Interviewer: The target is an acetyltransferase from a Verrucomicrobiota bacterium: MLCPGISISVDITIGDFSMIGPNTTIGHDVSIGEWNTLCAQCDLTGHVVVGDSVFMGSRVSVIPSKKIGNKSIVGAGALVVSNVPEGCTVAGNPARVI

The starting minibinder is: SSSSAKRRAIKAEMQEANSEMMSKMESKLEEIEASPDSENREKKELKLHFKFAKMSFKIQEKAKKKLKEAEEEEQS

Predicted structure:
């Protein structure tokens, strides 16, 4: 499900039952799996990979080519500058496992 | 088909529940950010995220259960 104001580039995949909040920007070659919840105003830059069952708060930014592991939680306003391991919760700018 | 219609209805129900959840979360985040109690703001925001992440996962599990039931009915 794609809410209003979403900007999508080329070569994007979004799995079934994923919900992407309004005003989110999705860069080129981004892959988003199934059952994800991305809140509003996220910025996924090029080649970002989001796994399955991820919860991403509002205003999250992910730098290019980072992987967000399955079942992880990314706190609102986080700047993700490193891969997020499966099942981990990260928060902050820059994001840290907590 | 009937299966396709049920799947769409389940997705719509989940979408509505998720939209309501996200609206509530943003409203509560705004309250925390506007609060004069800056000392505990980060902790409160983090607790709120855990609460809504759990709620999101419950909404998903409910949808997955309904999908499984719908598939079994179609195959019986």
């Amino acid at each position: 499900m794609l809410c209003p104001g979403i900007s999508i580039s080329v070569d994007i995949t979004i799995g079934d039952f994923s919900m992407i909040g309004p005003n989110t920007t999705i860069g080129h070659d981004v892959s988003i799996g199934e059952w994800n919840t991305l809140c509003a105003q996220c910025d996924l830059t090029g080649h970002v990979v989001v796994g399955d069952s991820v919860f991403m708060g509002s205003r999250v930014s992910v730098i290019p080519s980072k992987k967000i592991g399955n079942k992880s939680i990314v706190g609102a306003g986080a700047l993700v500058v490193s891969n997020v391991p499966e099942g981990c919760t990260v928060a902050g700018n820059p994001a840290r496992v907590i | 088909s009937s299966s396709s219609a049920k799947r769409r209805a389940i997705k719509a129900e989940m979408q509505e529940a998720n939209s309501e959840m996200m609206s509530k979360m943003e409203s509560k985040l705004e309250e925390i950010e506007a609060s004069p109690d800056s000392e505990n703001r980060e902790k409160k925001e983090l607790k709120l995220h855990f609460k809504f992440a759990k709620m999101s996962f419950k909404i998903q599990e409910k949808a997955k259960k309904k999908l499984k039931e719908a598939e079994e009915e179609e195959q019986s």

Designer: Every structure and binding outcome here is a computed prediction rather than a measurement.

Interviewer: Does Q15R+S19E+A53R+S56L undermine what the starting binder, our reference, already does well?

Designer: Yes, predicted binding weakens, so the reference stays. Binder Ala53 and Ser56 sit against target Phe55, with Ser56 also hydrogen-bonding to target Thr37, while binder Gln15 and Ser19 lie near target Met1. Arginine and leucine may overcrowd the Phe55 surface, but the mutant cannot be placed reliably, so its contacts are unknown.

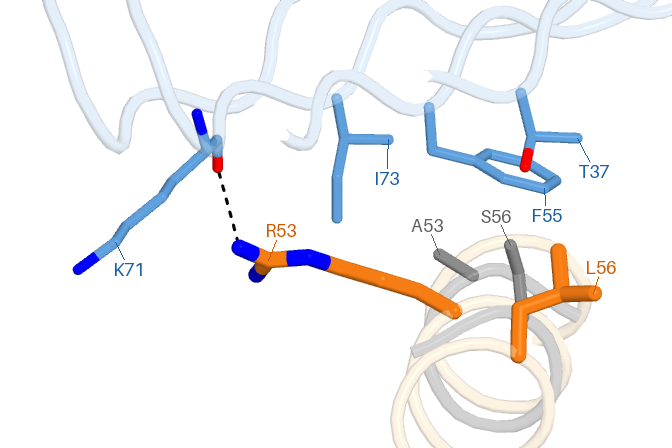
A53R+S56L near target Thr37, Phe55 and Ile73, with old side chains gray, new ones orange and target residues blue. The close-ups each come from a single predicted structure, whose polar contacts are dashed; the text counts only contacts that most of the models share.

Interviewer: If F52Y were made, would binding suffer?

Designer: No, it is predicted to hold steady. Either ring only grazes target Phe55, and the added hydroxyl finds no partner. The reference keeps Phe52.

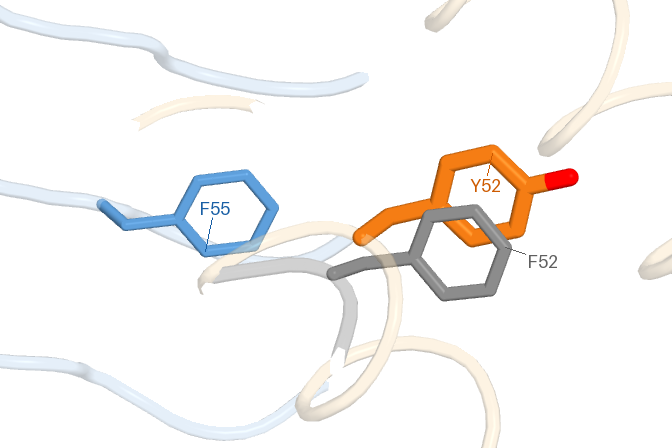
F52Y beside target Phe55.

Interviewer: Is it true that H49A would leave binding unaffected?

Designer: No, predicted binding rises sharply, and this becomes the reference. Binder His49, on helix 2, rests on target Gly75 and Ala76, which alanine hardly reaches. Yet on helix 1, binder Met14, Met22 and Met25 gain contacts with target Met19, Gly21 and Gly57, respectively. Removing the bulky ring probably lets the whole binder settle more snugly.

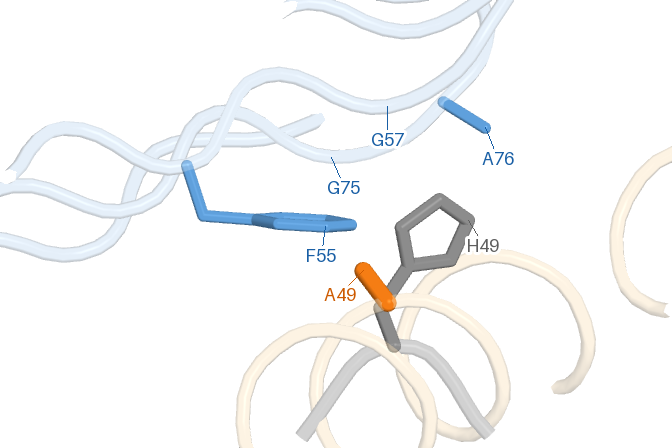
H49A near target Phe55, Gly75 and Ala76.

Interviewer: Could you help me understand how S56A+F57S affects recognition?

Designer: Modelled recognition improves, and both substitutions join the reference. Binder Ala56 gives up serine's hydrogen bond but still nestles against target Thr37 and Phe55. Binder Ser57 loses phenylalanine's contacts with target Phe55 and Ile73. Those losses don't explain the gain. Further along helix 2, Glu42 and Glu45 now meet target Gly92 and Ala76, so smaller side chains may let that helix reseat.

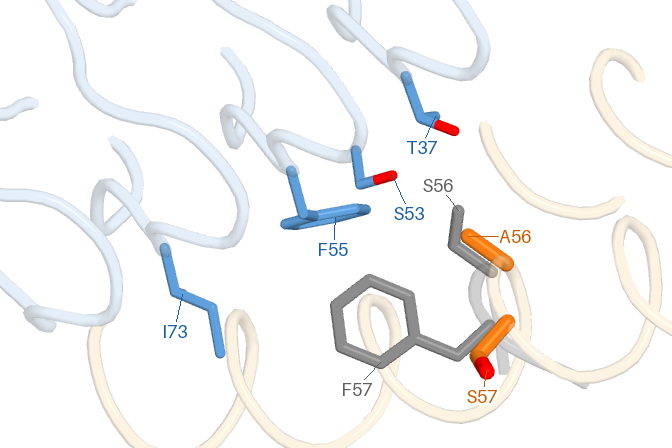
S56A+F57S near target Thr37, Phe55 and Ile73.

Interviewer: Is the effect of R7L+E26Y+E42Q+L67I on affinity positive, negative or null?

Designer: Strongly negative in the prediction, so none is kept. Binder Arg7, Glu26 and Glu42 form salt bridges with target Asp16, Arg59 and Arg96, respectively, and their neutral replacements lose these. Binder Tyr26 lies on target Ala40 instead, while Ile67 preserves leucine's contacts. The lost charge pairs are the likely cause, though their shares cannot be separated.

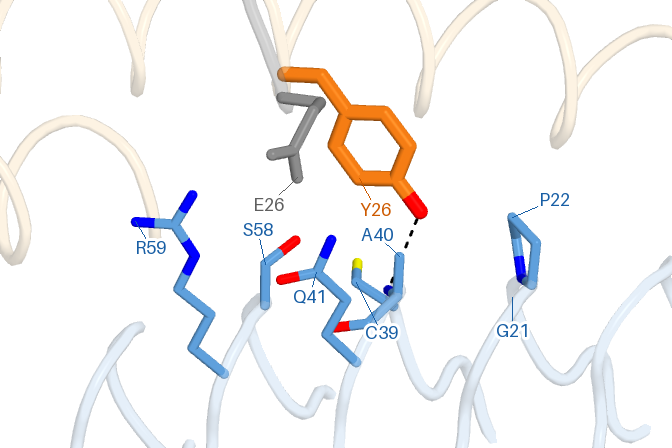
E26Y near target Ala40, Ser58 and Arg59.

Interviewer: Tell me whether Q15M+M25H+E30K+K64R gains or loses affinity.

Designer: It gains predicted affinity and becomes the reference. Binder His25 gives up methionine's contact with target Phe55 but hydrogen-bonds to target Ser58, as binder Glu26 now does too. Binder Met15 stays on target Met1 and Met19, Arg64 stays on target Trp35, and Lys30 only skims target Arg59. A polar ring plausibly suits the serine's hydroxyl, but no substitution can be credited alone.

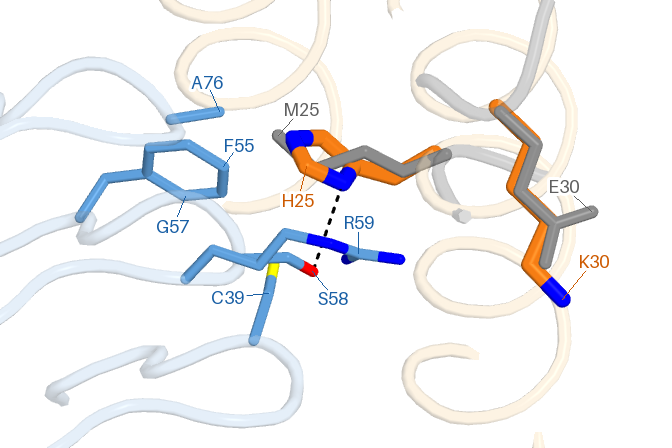
M25H+E30K near target Cys39, Ser58 and Arg59.

Interviewer: Does E26R+L29K+L46I+L67D undermine what the reference does well?

Designer: Yes, predicted binding falls steeply, and the reference stands. Binder Arg26 loses glutamate's bonds to target Ser58 and Arg59, while Lys29 puts a positive charge beside that arginine, where leucine had rested. Binder Asp67 loses leucine's contact with target Trp35. Ile46 adds a contact with target Ala91, but repulsion and the lost interactions probably outweigh it.

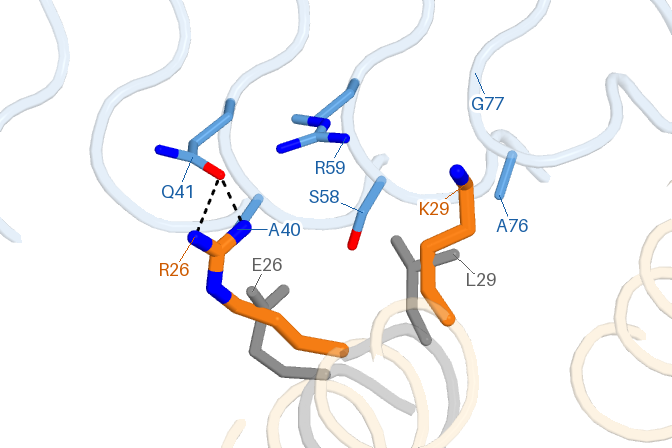
E26R+L29K near target Ser58, Arg59 and Ala76.

Interviewer: If A63T were made, would binding suffer?

Designer: No, it is expected to stay level. Binder Thr63 reaches target Phe17 as well as Trp35, but contacts slip elsewhere, including binder His25's hydrogen bond to target Ser58. Gains and losses may cancel, and the reference keeps Ala63.

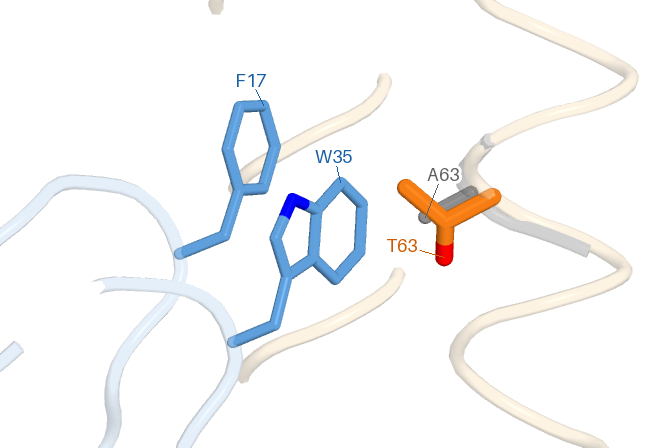
A63T beside target Phe17 and Trp35.

Interviewer: Would M21E+E33D+E42W+F52Y leave binding unaffected?

Designer: No, computed binding drops heavily, and the mutant is set aside. Binder Trp42 exchanges glutamate's salt bridge to target Arg96 for contact with target Ile98. The shorter Asp33 still pairs with target Arg59 but no longer lies along it. Binder Glu21 loses a faint touch on target Thr37, and Tyr52 stays on target Phe55. A looser hold on both arginines may contribute.

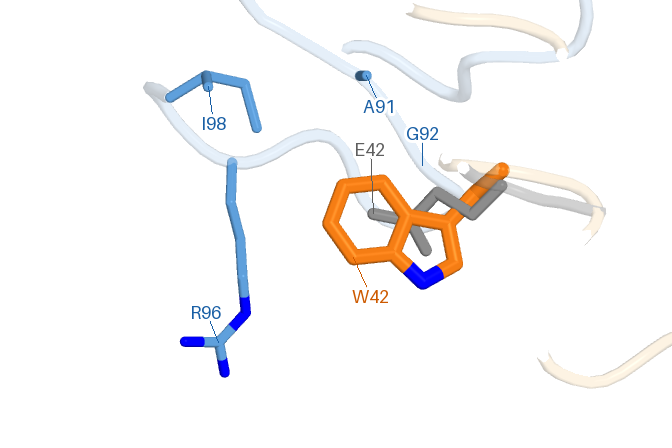
E42W near target Gly92, Arg96 and Ile98.

Interviewer: How does E33D+F52W affect recognition of the target?

Designer: Predicted recognition suffers badly, so neither is kept. Again binder Asp33 retains the salt bridge to target Arg59 without glutamate's close fit. Binder Trp52 still meets target Phe55, but contacts with target Met19, Cys39 and Thr37 are lost elsewhere. The shorter acid, the larger ring or both could be responsible.

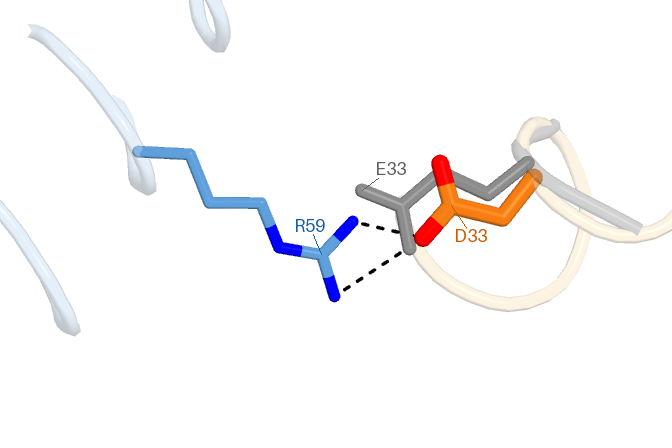
E33D beside target Arg59.

Interviewer: Is the effect of K11R+E33L+A49P+A53M positive, negative or null?

Designer: Very negative for modelled affinity, leaving the reference unchanged. Binder Arg11 preserves the salt bridge to target Asp16, but Leu33 loses the one to target Arg59. Binder Pro49 touches target Gly75 yet may distort helix 2, since proline cannot donate a backbone hydrogen bond. Binder Met53 adds bulk against target Phe55 and Ile73, where alanine already fits.

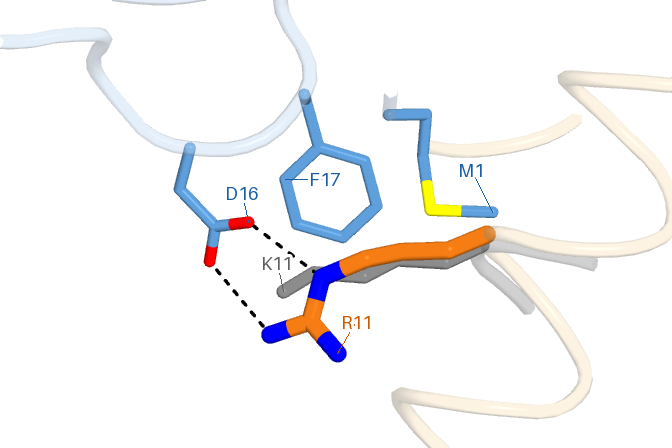
K11R near target Met1, Asp16 and Phe17.

Interviewer: Does E20A gain or lose affinity?

Designer: Neither; predicted affinity is essentially unchanged. Binder position 20, on helix 1, makes no lasting target contact with either side chain, which probably explains the tolerance. The reference keeps Glu20.

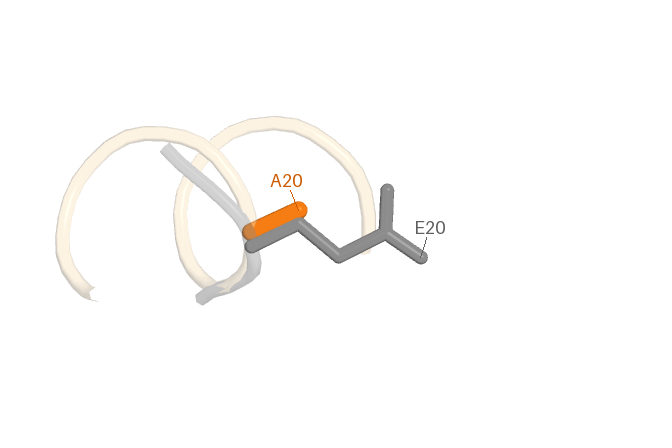
E20A, with no target residue close enough to draw.

Interviewer: Does K11I+M14A+A49V+F52W undermine the reference's strengths?

Designer: Yes, predicted binding is far weaker, and the mutant is dropped. It has no dependable bound arrangement, so I can only infer why. Binder Ile11 cannot make lysine's salt bridge to target Asp16, and Ala14 lacks methionine's reach across target Phe17, Met19 and Trp35. Binder Val49 and Trp52 may also crowd target Phe55.

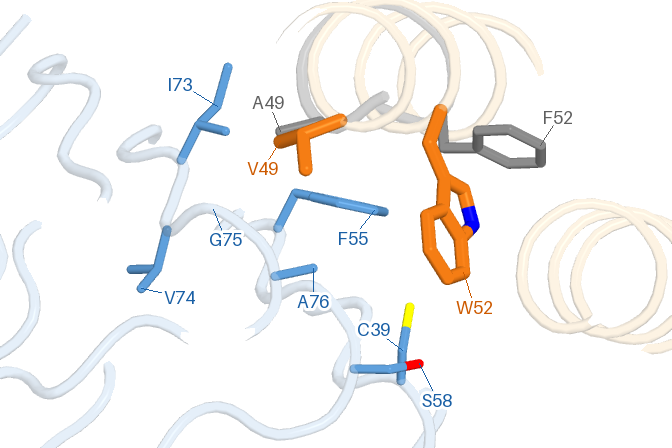
A49V+F52W near target Phe55, Ile73 and Gly75.

Interviewer: If K11L+Q60K were made, would binding suffer?

Designer: Yes, it is predicted to suffer, so the reference holds. Binder Leu11 still touches target Phe17 but loses the salt bridge to target Asp16, and binder Arg7 lets go of both residues. Binder Lys60 retains glutamine's hydrogen bonds and adds one to the backbone of target Asn36. That points toward position 11, without isolating it.

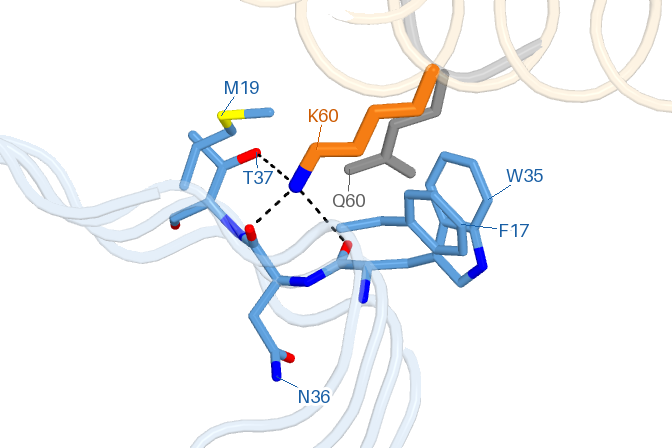
Q60K near target Trp35, Asn36 and Thr37.

Interviewer: Is it true that E26L+Q60E would leave binding unaffected?

Designer: No, computed binding drops, and neither is adopted. Binder Leu26 touches target Gln41 but cannot replace glutamate's bonds to target Ser58 and Arg59. Binder Glu60 bonds to target Ser53 instead of Thr37 and the Trp35 backbone, perhaps because it lacks glutamine's hydrogen-bond donor. Either change could matter.

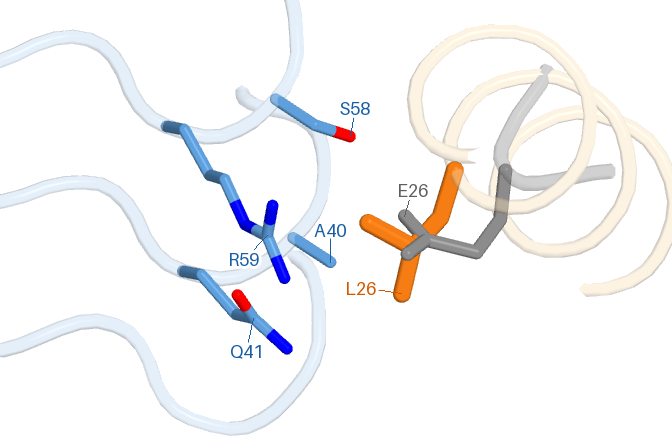
E26L near target Gln41, Ser58 and Arg59.

Interviewer: Help me understand what F50I+Q60L does to recognition.

Designer: It suffers greatly in the prediction, so the reference stays. Binder Phe50 covers target Ile73 and Thr89, whereas the smaller isoleucine holds neither. Binder Leu60 remains against target Trp35 but cannot make glutamine's hydrogen bonds. Being hydrophobic seems insufficient without the appropriate reach or polar groups.

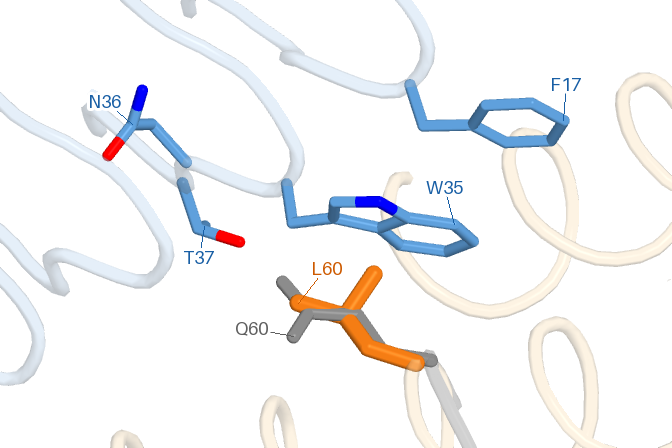
Q60L near target Trp35 and Thr37.

Interviewer: Is the effect of F52L on affinity positive, negative or null?

Designer: Negative, as modelled, so binder Phe52 stays. Leucine still contacts target Phe55, but binder His25 and Glu33 lose their close fit against target Gly57 and Arg59. Since tyrosine is tolerated in the starting design, a single flat ring may seat the binder better than a branched chain.

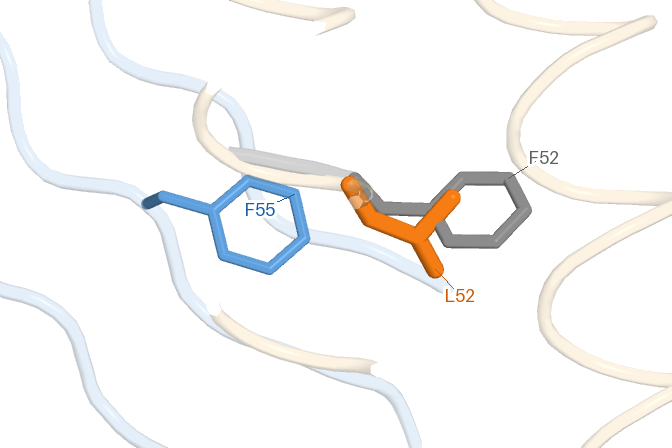
F52L beside target Phe55.

Interviewer: Tell me whether E26R+R64L gains or loses affinity.

Designer: It loses a great deal of predicted affinity and is not kept. Binder Arg26 again forfeits the bonds to target Ser58 and Arg59, only brushing target Pro22 and Ala40. Binder Leu64 scarcely reaches target Trp35, on which the longer arginine rests. Both losses plausibly contribute.

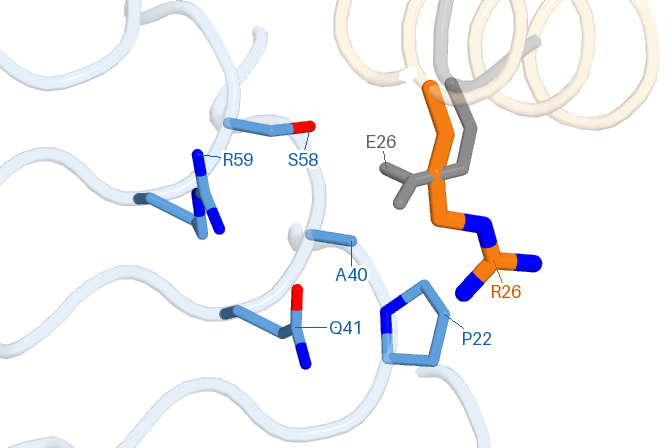
E26R near target Pro22, Ala40, Ser58 and Arg59.

Interviewer: Which design comes out best overall?

Designer: The one carrying Q15M+M25H+E30K+H49A+S56A+F57S+K64R, predicted to bind far better than the start: SSSSAKRRAIKAEMMEANSEMMSKHESKLKEIEASPDSENREKKELKLAFKFAKMASKIQEKARKKLKEAEEEEQS

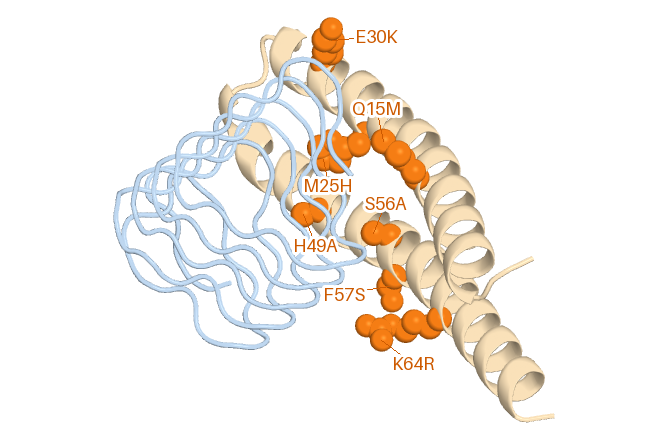
The final complex, with the target pale blue, the binder pale orange and side chains that differ from the start as orange spheres.

Interviewer: What does this target want from a binder?

Designer: The predictions favor helices lying close against its loops, with small residues facing target Phe55 and its neighbors. Binder Ala49 has the clearest support, while the evidence for Ala53, Ala56 and Ser57 comes from combined substitutions. Around them, binder Phe50 covers target Ile73, Phe52 meets target Phe55, and Leu46 rests on target Ile98. Binder Met14, Met15, Met22, Arg64 and Leu67 supply long side chains for the surface formed by target Phe17, Met19 and Trp35.

They also favor complementary charges: binder Arg7 and Lys11 for target Asp16, binder Glu26 and Glu33 for target Arg59, and binder Glu42 for target Arg96. Binder His25 adds a hydrogen bond to target Ser58, and Gln60 bonds to target Thr37 and the Trp35 backbone.

Judging mostly from combined substitutions, the predictions disfavor breaking those charge pairs, placing positive charge at binder positions 26 or 29, enlarging Ala49 or Ala53, and replacing the rings at 50 or 52 with branched side chains.